Interviewer: What does this site ask of a small helical protein? It mixes greasy side chains, a glycine-bearing loop full of exposed backbone, and basic residues, so a binder needs oil, hydrogen bonds and negative charge, each in its place. The target is the ascorbate-specific PTS system EIIB component from Shigella flexneri, perhaps only one domain of it.

Target sequence: MTVRILAVCGNGQGSSMIMKMKVDQFLTQSNIDHTVNSCAVGEYKSELSGADIIIASTHIAGEITVTGNKYVVGVRNMLSPADFGPKLLEVIKAHFPQDVK

Starting binder, 84 residues: DNEFEEFIRDFQDDFQILLKFVDDDKMDETIKMVMSLLEEYIDIYIDIFGDEGPEETKEIMRSIIIRIAAEKSPRLARYLRRIF

In silico complex, binder last:
Amino acid sequence: MTVRILAVCGNGQGSSMIMKMKVDQFLTQSNIDHTVNSCAVGEYKSELSGADIIIASTHIAGEITVTGNKYVVGVRNMLSPADFGPKLLEVIKAHFPQDVK
Amino acid sequence: DNEFEEFIRDFQDDFQILLKFVDDDKMDETIKMVMSLLEEYIDIYIDIFGDEGPEETKEIMRSIIIRIAAEKSPRLARYLRRIF
């Protein structure tokens, strides 16, 4: 089982590449079985079927609507593991414990 | 020694990460990625410090970008100097 992370980004490919890398490194170091993808704000609805946890800056997260067993995480700084990390772990441990190695 | 110094340090670290992916044969794409990271950090600046006058900080970040880019890719630094 693999928890699927979708990063919804507002500022293009450079920042989204760094976001993906940092989320991937953090979850790997945390022994979480995962995948990470990103998309632009306008495309997130078509990407929801492949995602369990949607992470975005607080402003963007407030515009995201999900149904089913999916969770939206809003963070202040998407480039800071200190900001996104504890919030991701909280959701994963509460709702996807099977993906914790 | 404060919140701004941490902000600048984080930006420098992330820009150095970005430079690992510089490809002189794809300069237009590289420039777009640099601008993307700059804009993300401007949004973070506004969230942390307010929406008053980010232009001075933007100039500092541009100077940092050029200085660090010149060490890895003099060609990228030349292009950035023309557009900054």
């Amino acid at each position: 089982m693999t928890v699927r992370i979708l990063a919804v980004c507002g500022n293009g490919q450079g920042s989204s590449m760094i976001m993906k890398m940092k989320v991937d490194q953090f979850l790997t170091q945390s022994n979480i079985d995962h995948t990470v993808n990103s998309c632009a704000v306008g495309e997130y609805k078509s990407e929801l079927s492949g995602a369990d946890i949607i992470i975005a800056s607080t402003h963007i997260a407030g515009e995201i609507t999900v149904t089913g067993n999916k969770y939206v995480v809003g963070v202040r700084n998407m480039l800071s593991p200190a900001d996104f990390g504890p919030k991701l772990l909280e959701v994963i441990k509460a709702h996807f414990p099977q993906d914790v190695k | 020694d404060n919140e701004f110094e941490e902000f600048i340090r984080d930006f420098q670290d992330d820009f150095q990460i970005l430079l690992k992916f510089v490809d002189d044969d794809k300069m237009d794409e590289t420039i777009k990625m640099v601008m993307s990271l700059l804009e993300e950090y401007i949004d973070i600046y506004i969230d942390i410090f307010g929406d008053e006058g980010p232009e001075e900080t933007k100039e500092i970040m541009r100077s940092i970008i050029i200085r660090i880019a010149a060490e890895k890719s003099p060609r990228l630094a030349r292009y950035l100097r023309r557009i900054f």

Designer: The target's helix offers M17, I18, M21 and K22; its loops offer N11, G12, R76, N77 and L79. Binder helices 1 and 2 cover them. Every structure and every effect on binding discussed here is a plausible estimate computed by a prediction model; nothing has been measured.

Interviewer: The first design carries D14->N/V22->I. What are those residues doing beforehand?

Designer: D14, on binder helix 1, forms a salt bridge with the target's K22. V22, in a loop, has no steady contact with the target. The new design ranks higher than the start, so both substitutions are carried forward. N14 keeps a hydrogen bond to K22 and packs against the target's I18. Perhaps a neutral amide suits this mixed greasy and polar spot better than a full charge, though I22 still touches nothing steadily and the two changes aren't separated.

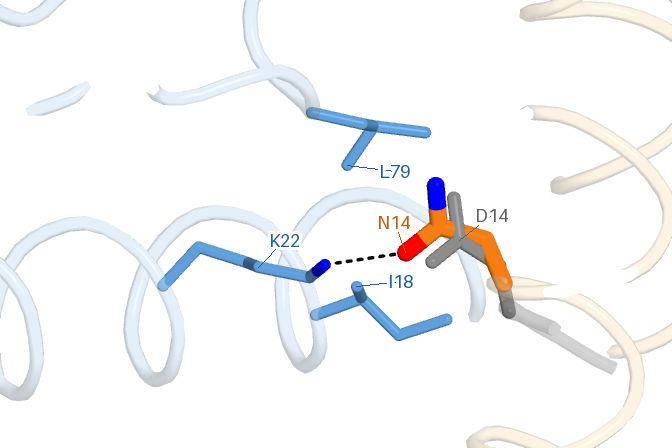
The binder's D14N beside the target's I18, K22 and L79, with the old side chain gray, the new one orange and the target blue. Each close-up shows one of several predicted models, with close polar atoms joined by dashes; the description keeps to bonds found in a majority of the models.

Interviewer: Next, F21->Y/L37->F/I48->M. All three are hydrophobic contacts?

Designer: Yes. F21 lies against the target's M17 and M21, L37 against I18, and I48 against the aliphatic part of R76. The trio scores far below the incumbent and is dropped. All three new side chains keep those partners, but binder S36 loses its contact with G14 and its hydrogen bond to S15. The added hydroxyl or the bulkier ring may disturb the packing; the contacts can't say which.

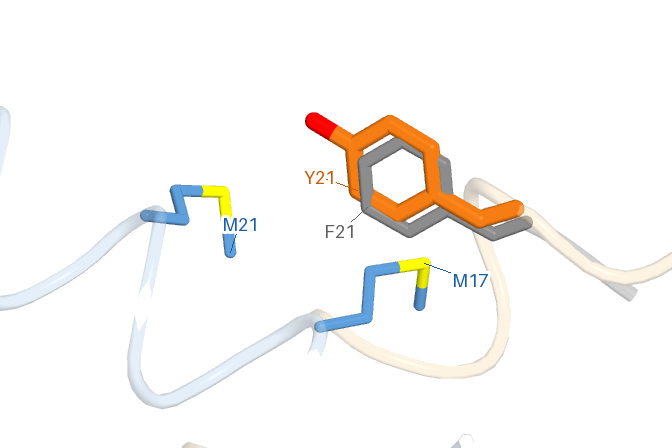
The binder's F21Y beside the target's M17 and M21.

Interviewer: What about F21->I/S36->M/I44->V, again on the incumbent?

Designer: S36, on helix 2, is the busiest residue here: it hydrogen-bonds to the backbone of the target's N11, G12, G14 and S15, and to the S15 side chain. F21 covers M17 and M21, and I44 touches N77. In silico the design underperforms badly, and the incumbent stands. The model no longer places the binder reliably, so there are no new contacts to read. A likely factor is that methionine cannot replace serine's hydrogen bonds, but three changes came together.

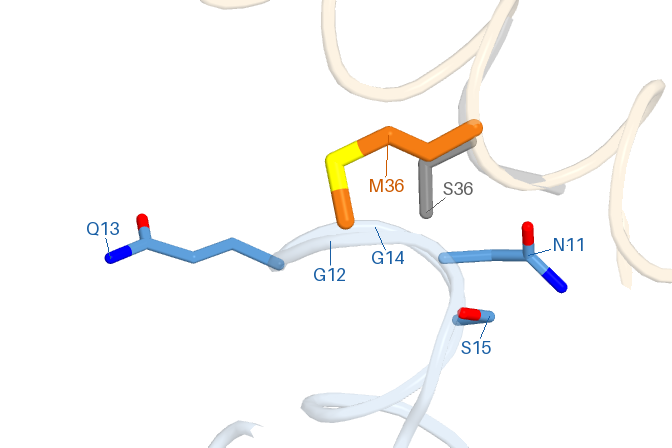
The binder's S36M, laid onto the earlier design's pose, near the target's N11, G12, Q13, G14 and S15.

Interviewer: Then L18->F/D47->W: one greasy position, one charged.

Designer: L18 packs on the target's I18, while D47 makes a salt bridge with R76. This pair ranks far lower and is set aside. F18 moves over to M17, and W47 leaves R76 for H59. Binder E3 picks up a salt bridge with R76, yet that doesn't rescue the score. Losing the negative charge at 47 is one plausible cause, and extra bulk at 18 is another.

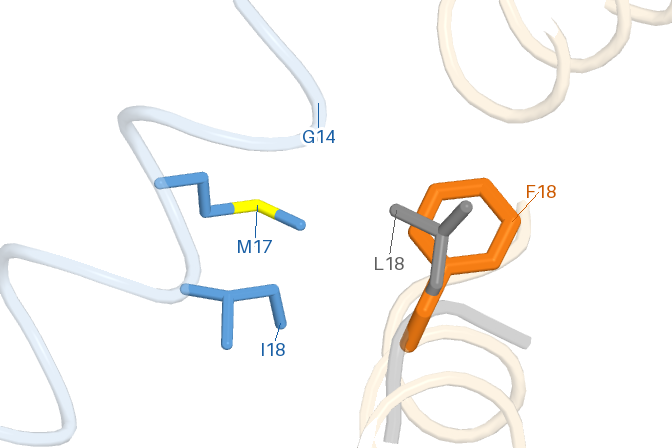
The binder's L18F beside the target's G14, M17 and I18.

Interviewer: Now D10->N/E39->R/I48->Q, which makes the binder less acidic.

Designer: D10 hydrogen-bonds to the target's N77, E39 packs on N11, and I48 sits on R76. The result outperforms the incumbent, and all three are kept. N10 holds N77 and adds a hydrogen bond to the backbone of L79; R39 gains one to the backbone of N11; Q48 stays on R76. The extra polar contacts may explain the gain, with no way to divide the credit.

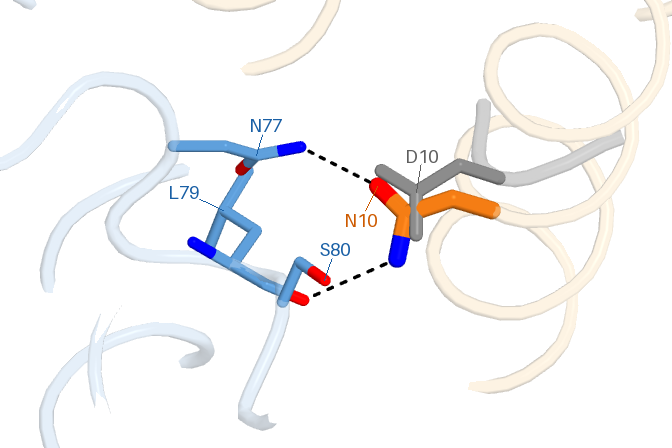
The binder's D10N beside the target's N77, L79 and S80.

Interviewer: With those in place, N14->I/L18->A/E40->Q?

Designer: N14 now hydrogen-bonds to K22 and to the backbone of L79, as well as packing on I18. L18 makes only light contact with G14, M17 and I18. E40 hydrogen-bonds to N11 and packs on S15 and M19. Far below the incumbent is where this one scores, so none of it is carried on. The binder shifts on the target, and F21 and M33 both come away from M17. I14 still packs but cannot hydrogen-bond through its side chain, A18 is small, and Q40 keeps only a bond to S15. Any of these could contribute.

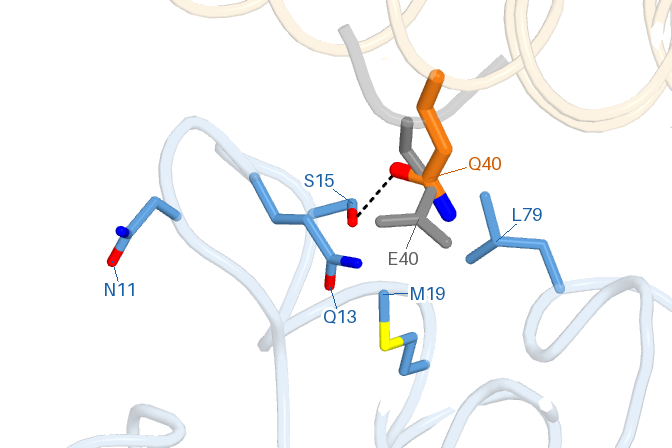
The binder's E40Q beside the target's N11, Q13, S15, M19 and L79.

Interviewer: E40->H/D43->L changes two acids on helix 2.

Designer: Both acids hydrogen-bond to the target's N11, and E40 also packs on S15 and M19. The incumbent survives, because this design underperforms in silico by a wide margin. H40 reaches N11, S15, L79 and N77, but L43 makes only a glancing contact with N11. The likeliest reading is that leucine can't replace the polar link to N11, even though H40 has contacts of its own.

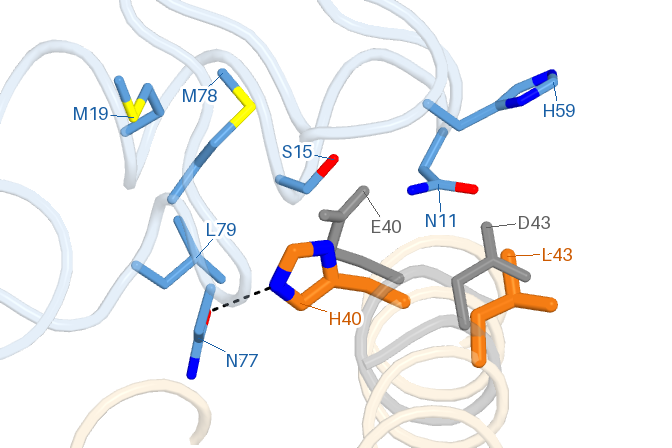
The binder's E40H and D43L beside the target's N11, S15, M19, H59, N77, M78 and L79.

Interviewer: And M33->F/R39->K?

Designer: M33 packs on the target's G14 and M17; R39 packs on N11 and hydrogen-bonds to its backbone. The design ranks level with the incumbent, which is retained. F33 keeps both partners and adds Q13, while K39 keeps the packing and loses the hydrogen bond. Perhaps both sites tolerate a similar kind of side chain, or a small gain offsets a small loss.

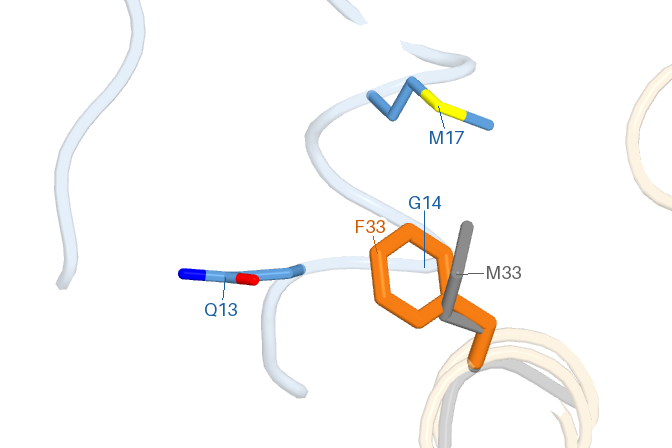
The binder's M33F beside the target's Q13, G14 and M17.

Interviewer: L18->W/D43->L puts a large aromatic at 18.

Designer: L18 is lightly placed against G14, M17 and I18, and D43 is bonded to N11. Again the design ranks far lower and is discarded. W18 packs on M17 and I18, and L43 turns to H59, while S36 loses its bond to the backbone of G12. So more greasy contact at 18 doesn't pay here, possibly because the N11 hydrogen bond is gone or because the indole crowds its neighbors.

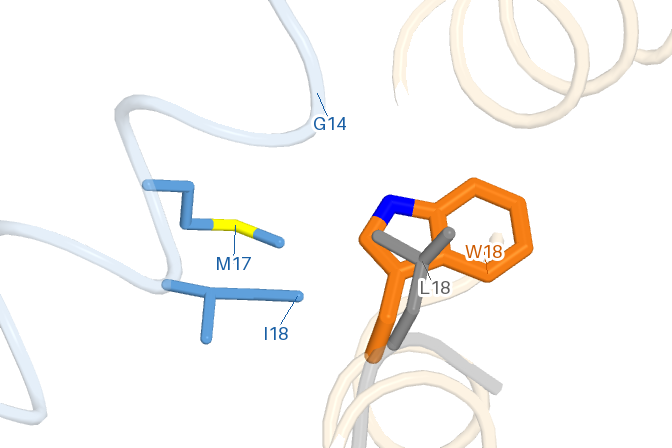
The binder's L18W beside the target's G14, M17 and I18.

Interviewer: N10->H/N14->R touches two asparagines.

Designer: N10 bonds to N77 and to the backbone of L79; N14 bonds to K22 and that same backbone, and packs on I18. This design scores far below the incumbent and goes no further. Its predicted placement is too uncertain to give contacts. An arginine near the target's K22 would set like charges together, which may be part of the trouble.

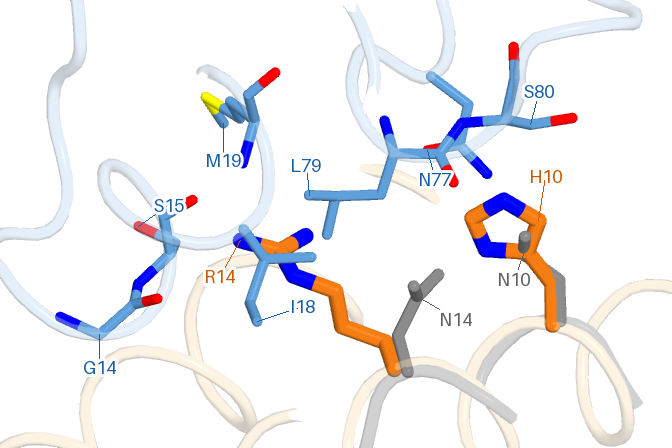
The binder's N10H and N14R, laid onto the earlier design's pose, near the target's G14, S15, I18, M19, N77, L79 and S80.

Interviewer: S36->D/R39->N, at the glycine-bearing loop?

Designer: S36 still makes its network with N11, G12, G14 and S15, and R39 holds N11. There is no real difference in rank, so the incumbent stays. D36 bonds to the backbone of Q13 and G14 and packs on G12 and G14; N39 hardly reaches N11. A compact polar side chain seems able to serve at 36, and a long one at 39 looks dispensable.

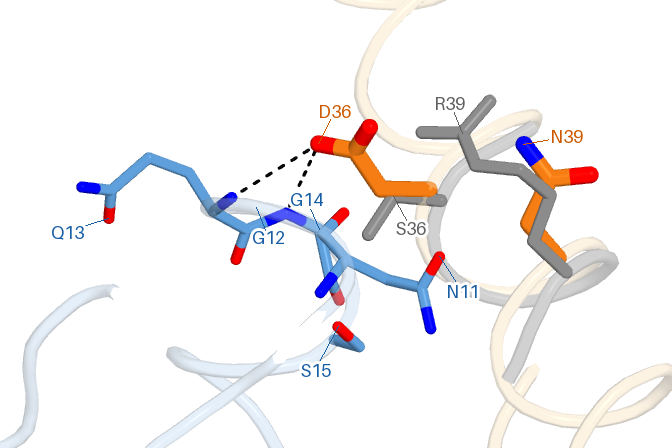
The binder's S36D and R39N beside the target's N11, G12, Q13, G14 and S15.

Interviewer: N10->Q/E40->K/D47->Y?

Designer: N10 bonds to N77 and the L79 backbone, E40 bonds to N11, and D47 pairs with R76. In silico it falls far short of the incumbent and is rejected. The model gives no dependable placement. Two acids are lost, one of them R76's partner, which could weaken the charge match, but the bundle hides each share.

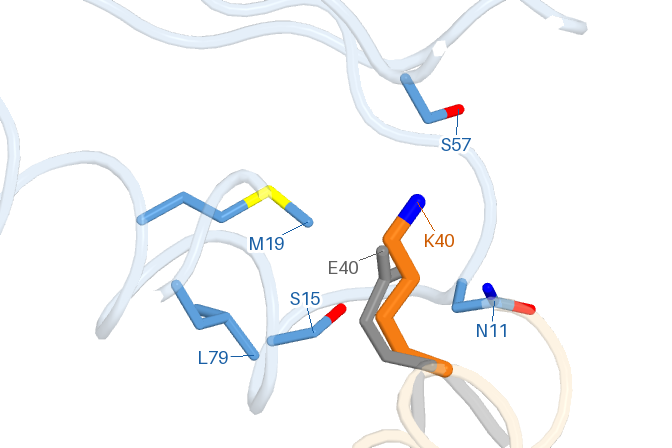
The binder's E40K, laid onto the earlier design's pose, near the target's N11, S15, M19, S57 and L79.

Interviewer: I17->M/M33->I/R39->K stays mostly greasy.

Designer: I17 packs on I18 and M21, M33 on G14 and M17, and R39 on N11. The design ranks lower, though not drastically, and the incumbent holds. M17 of the binder adds K22 to its contacts, but I33 loses the target's M17 and K39 loses its hydrogen bond. The shorter reach of I33 may matter.

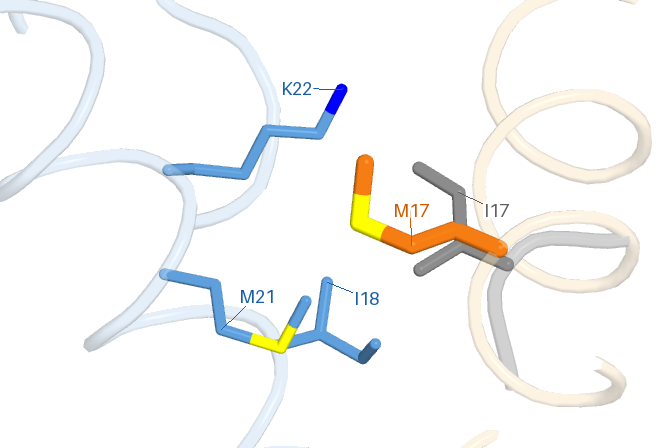
The binder's I17M beside the target's I18, M21 and K22.

Interviewer: F21->Y/L37->W?

Designer: F21 packs on the target's M17, and L37 on S15. The score drops far below the incumbent's, and neither is kept. Y21 holds M17, but W37 only skims S15, I18 and L79, and S36 loses several contacts with G14 and S15. Tryptophan's size probably disturbs that neighborhood, with tyrosine's part unresolved.

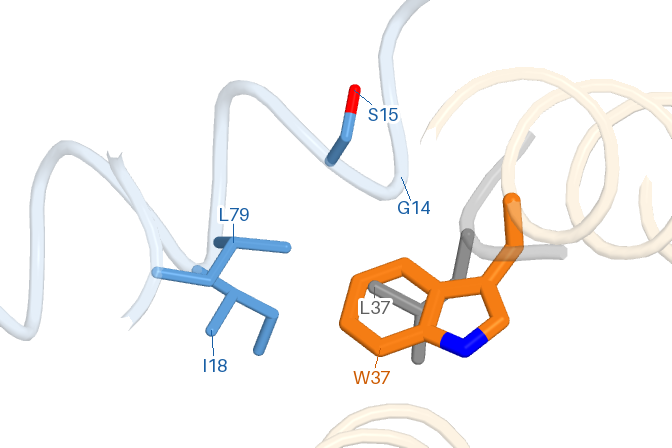
The binder's L37W beside the target's G14, S15, I18 and L79.

Interviewer: L37->F/E40->Y/Q48->I?

Designer: L37 packs on S15, E40 bonds to N11, and Q48 sits on R76. This one underperforms the incumbent and is dropped. F37 moves to I18, I48 keeps R76, and Y40 bonds to N77 and the backbone of M78 but gives up N11. S36 also loses its bond to the N11 backbone. New contacts apparently don't repay those losses.

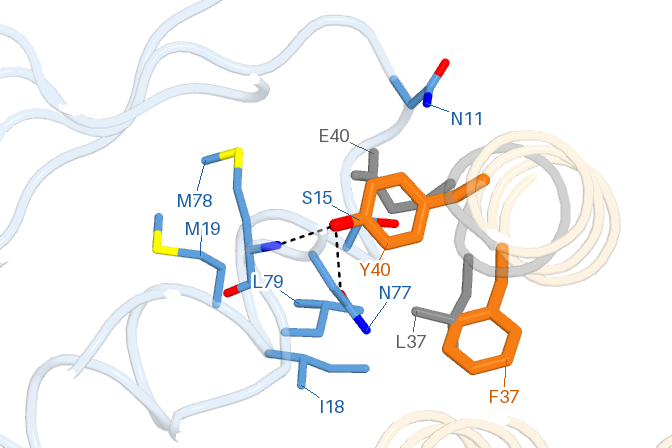
The binder's E40Y and L37F beside the target's N11, S15, I18, M19, N77, M78 and L79.

Interviewer: I17->L/L38->Y/D47->E is conservative at two contact positions.

Designer: I17 packs on I18 and M21, D47 pairs with R76, and L38 has no steady contact. The design ranks higher and becomes the incumbent with all three substitutions. L17 keeps both partners; E47 packs on R76 and hydrogen-bonds to T58. The longer acid may help by reaching T58 while keeping its charge near R76. Y38 still touches nothing steadily.

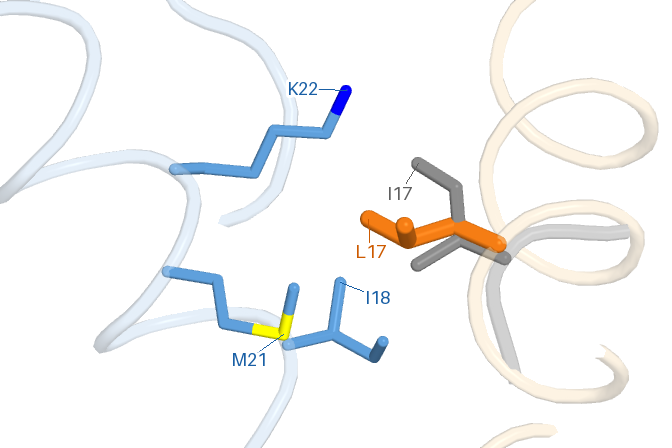
The binder's I17L beside the target's I18, M21 and K22.

Interviewer: Finally, E29->K/E59->R/R81->K, on helices 2, 3 and 4?

Designer: None has a steady target contact. The design scores below the incumbent and is not adopted. The new residues touch nothing either, though S36 loses packing on G12 and G14 and its bond to the N11 backbone. The contacts don't explain why such distant changes would do that.

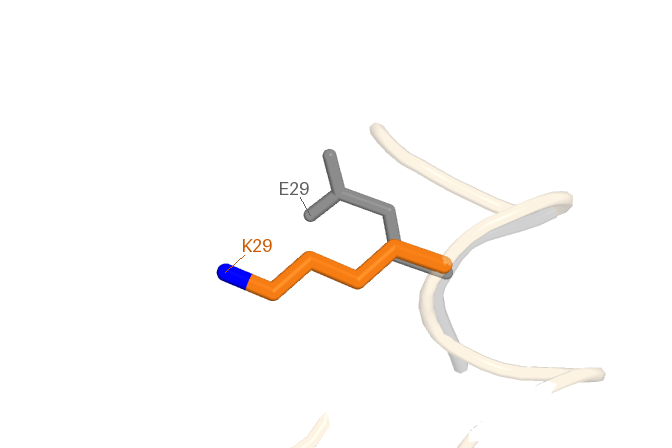
The binder's E29K, with no target residue close enough to be drawn.

Interviewer: Which design ends up best?

Designer: The one with L17, Y38 and E47 added to N10, N14, I22, R39 and Q48. It ranks far higher than the start, with a confidently predicted interface.

Final binder: DNEFEEFIRNFQDNFQLLLKFIDDDKMDETIKMVMSLYREYIDIYIEQFGDEGPEETKEIMRSIIIRIAAEKSPRLARYLRRIF

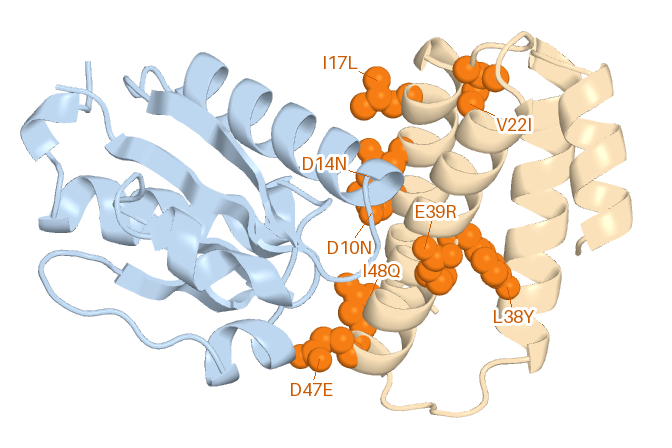
The whole final complex, target pale blue and binder pale orange, with side chains that differ from the start as orange spheres.

Interviewer: So what does this target want from a binder?

Designer: The predictions favor a greasy stripe on helix 1: leucine at 17 and 18 and phenylalanine at 21, facing the target's M17, I18 and M21. Smaller or larger replacements at 18, and tyrosine or isoleucine at 21, appear only in losing designs, always with other changes. Beside the stripe, asparagines at 10 and 14 suit N77, K22 and the L79 backbone.

On helix 2, position 36 wants something compact and polar for the loop backbone; serine and aspartate both serve, while methionine sits in a failed bundle. Leucine at 37 looks safer than an aromatic. Acids are favored at 40 and 43, near N11, and at 47, near R76, where glutamate belongs to a winning set. Position 33 accepts methionine or phenylalanine, and 39 is forgiving.

What to avoid, then, is trading those acids for greasy or basic groups, or adding bulk because it makes more contacts. Most of these substitutions were tested in company, so each lesson is a lead to test singly, not a settled rule.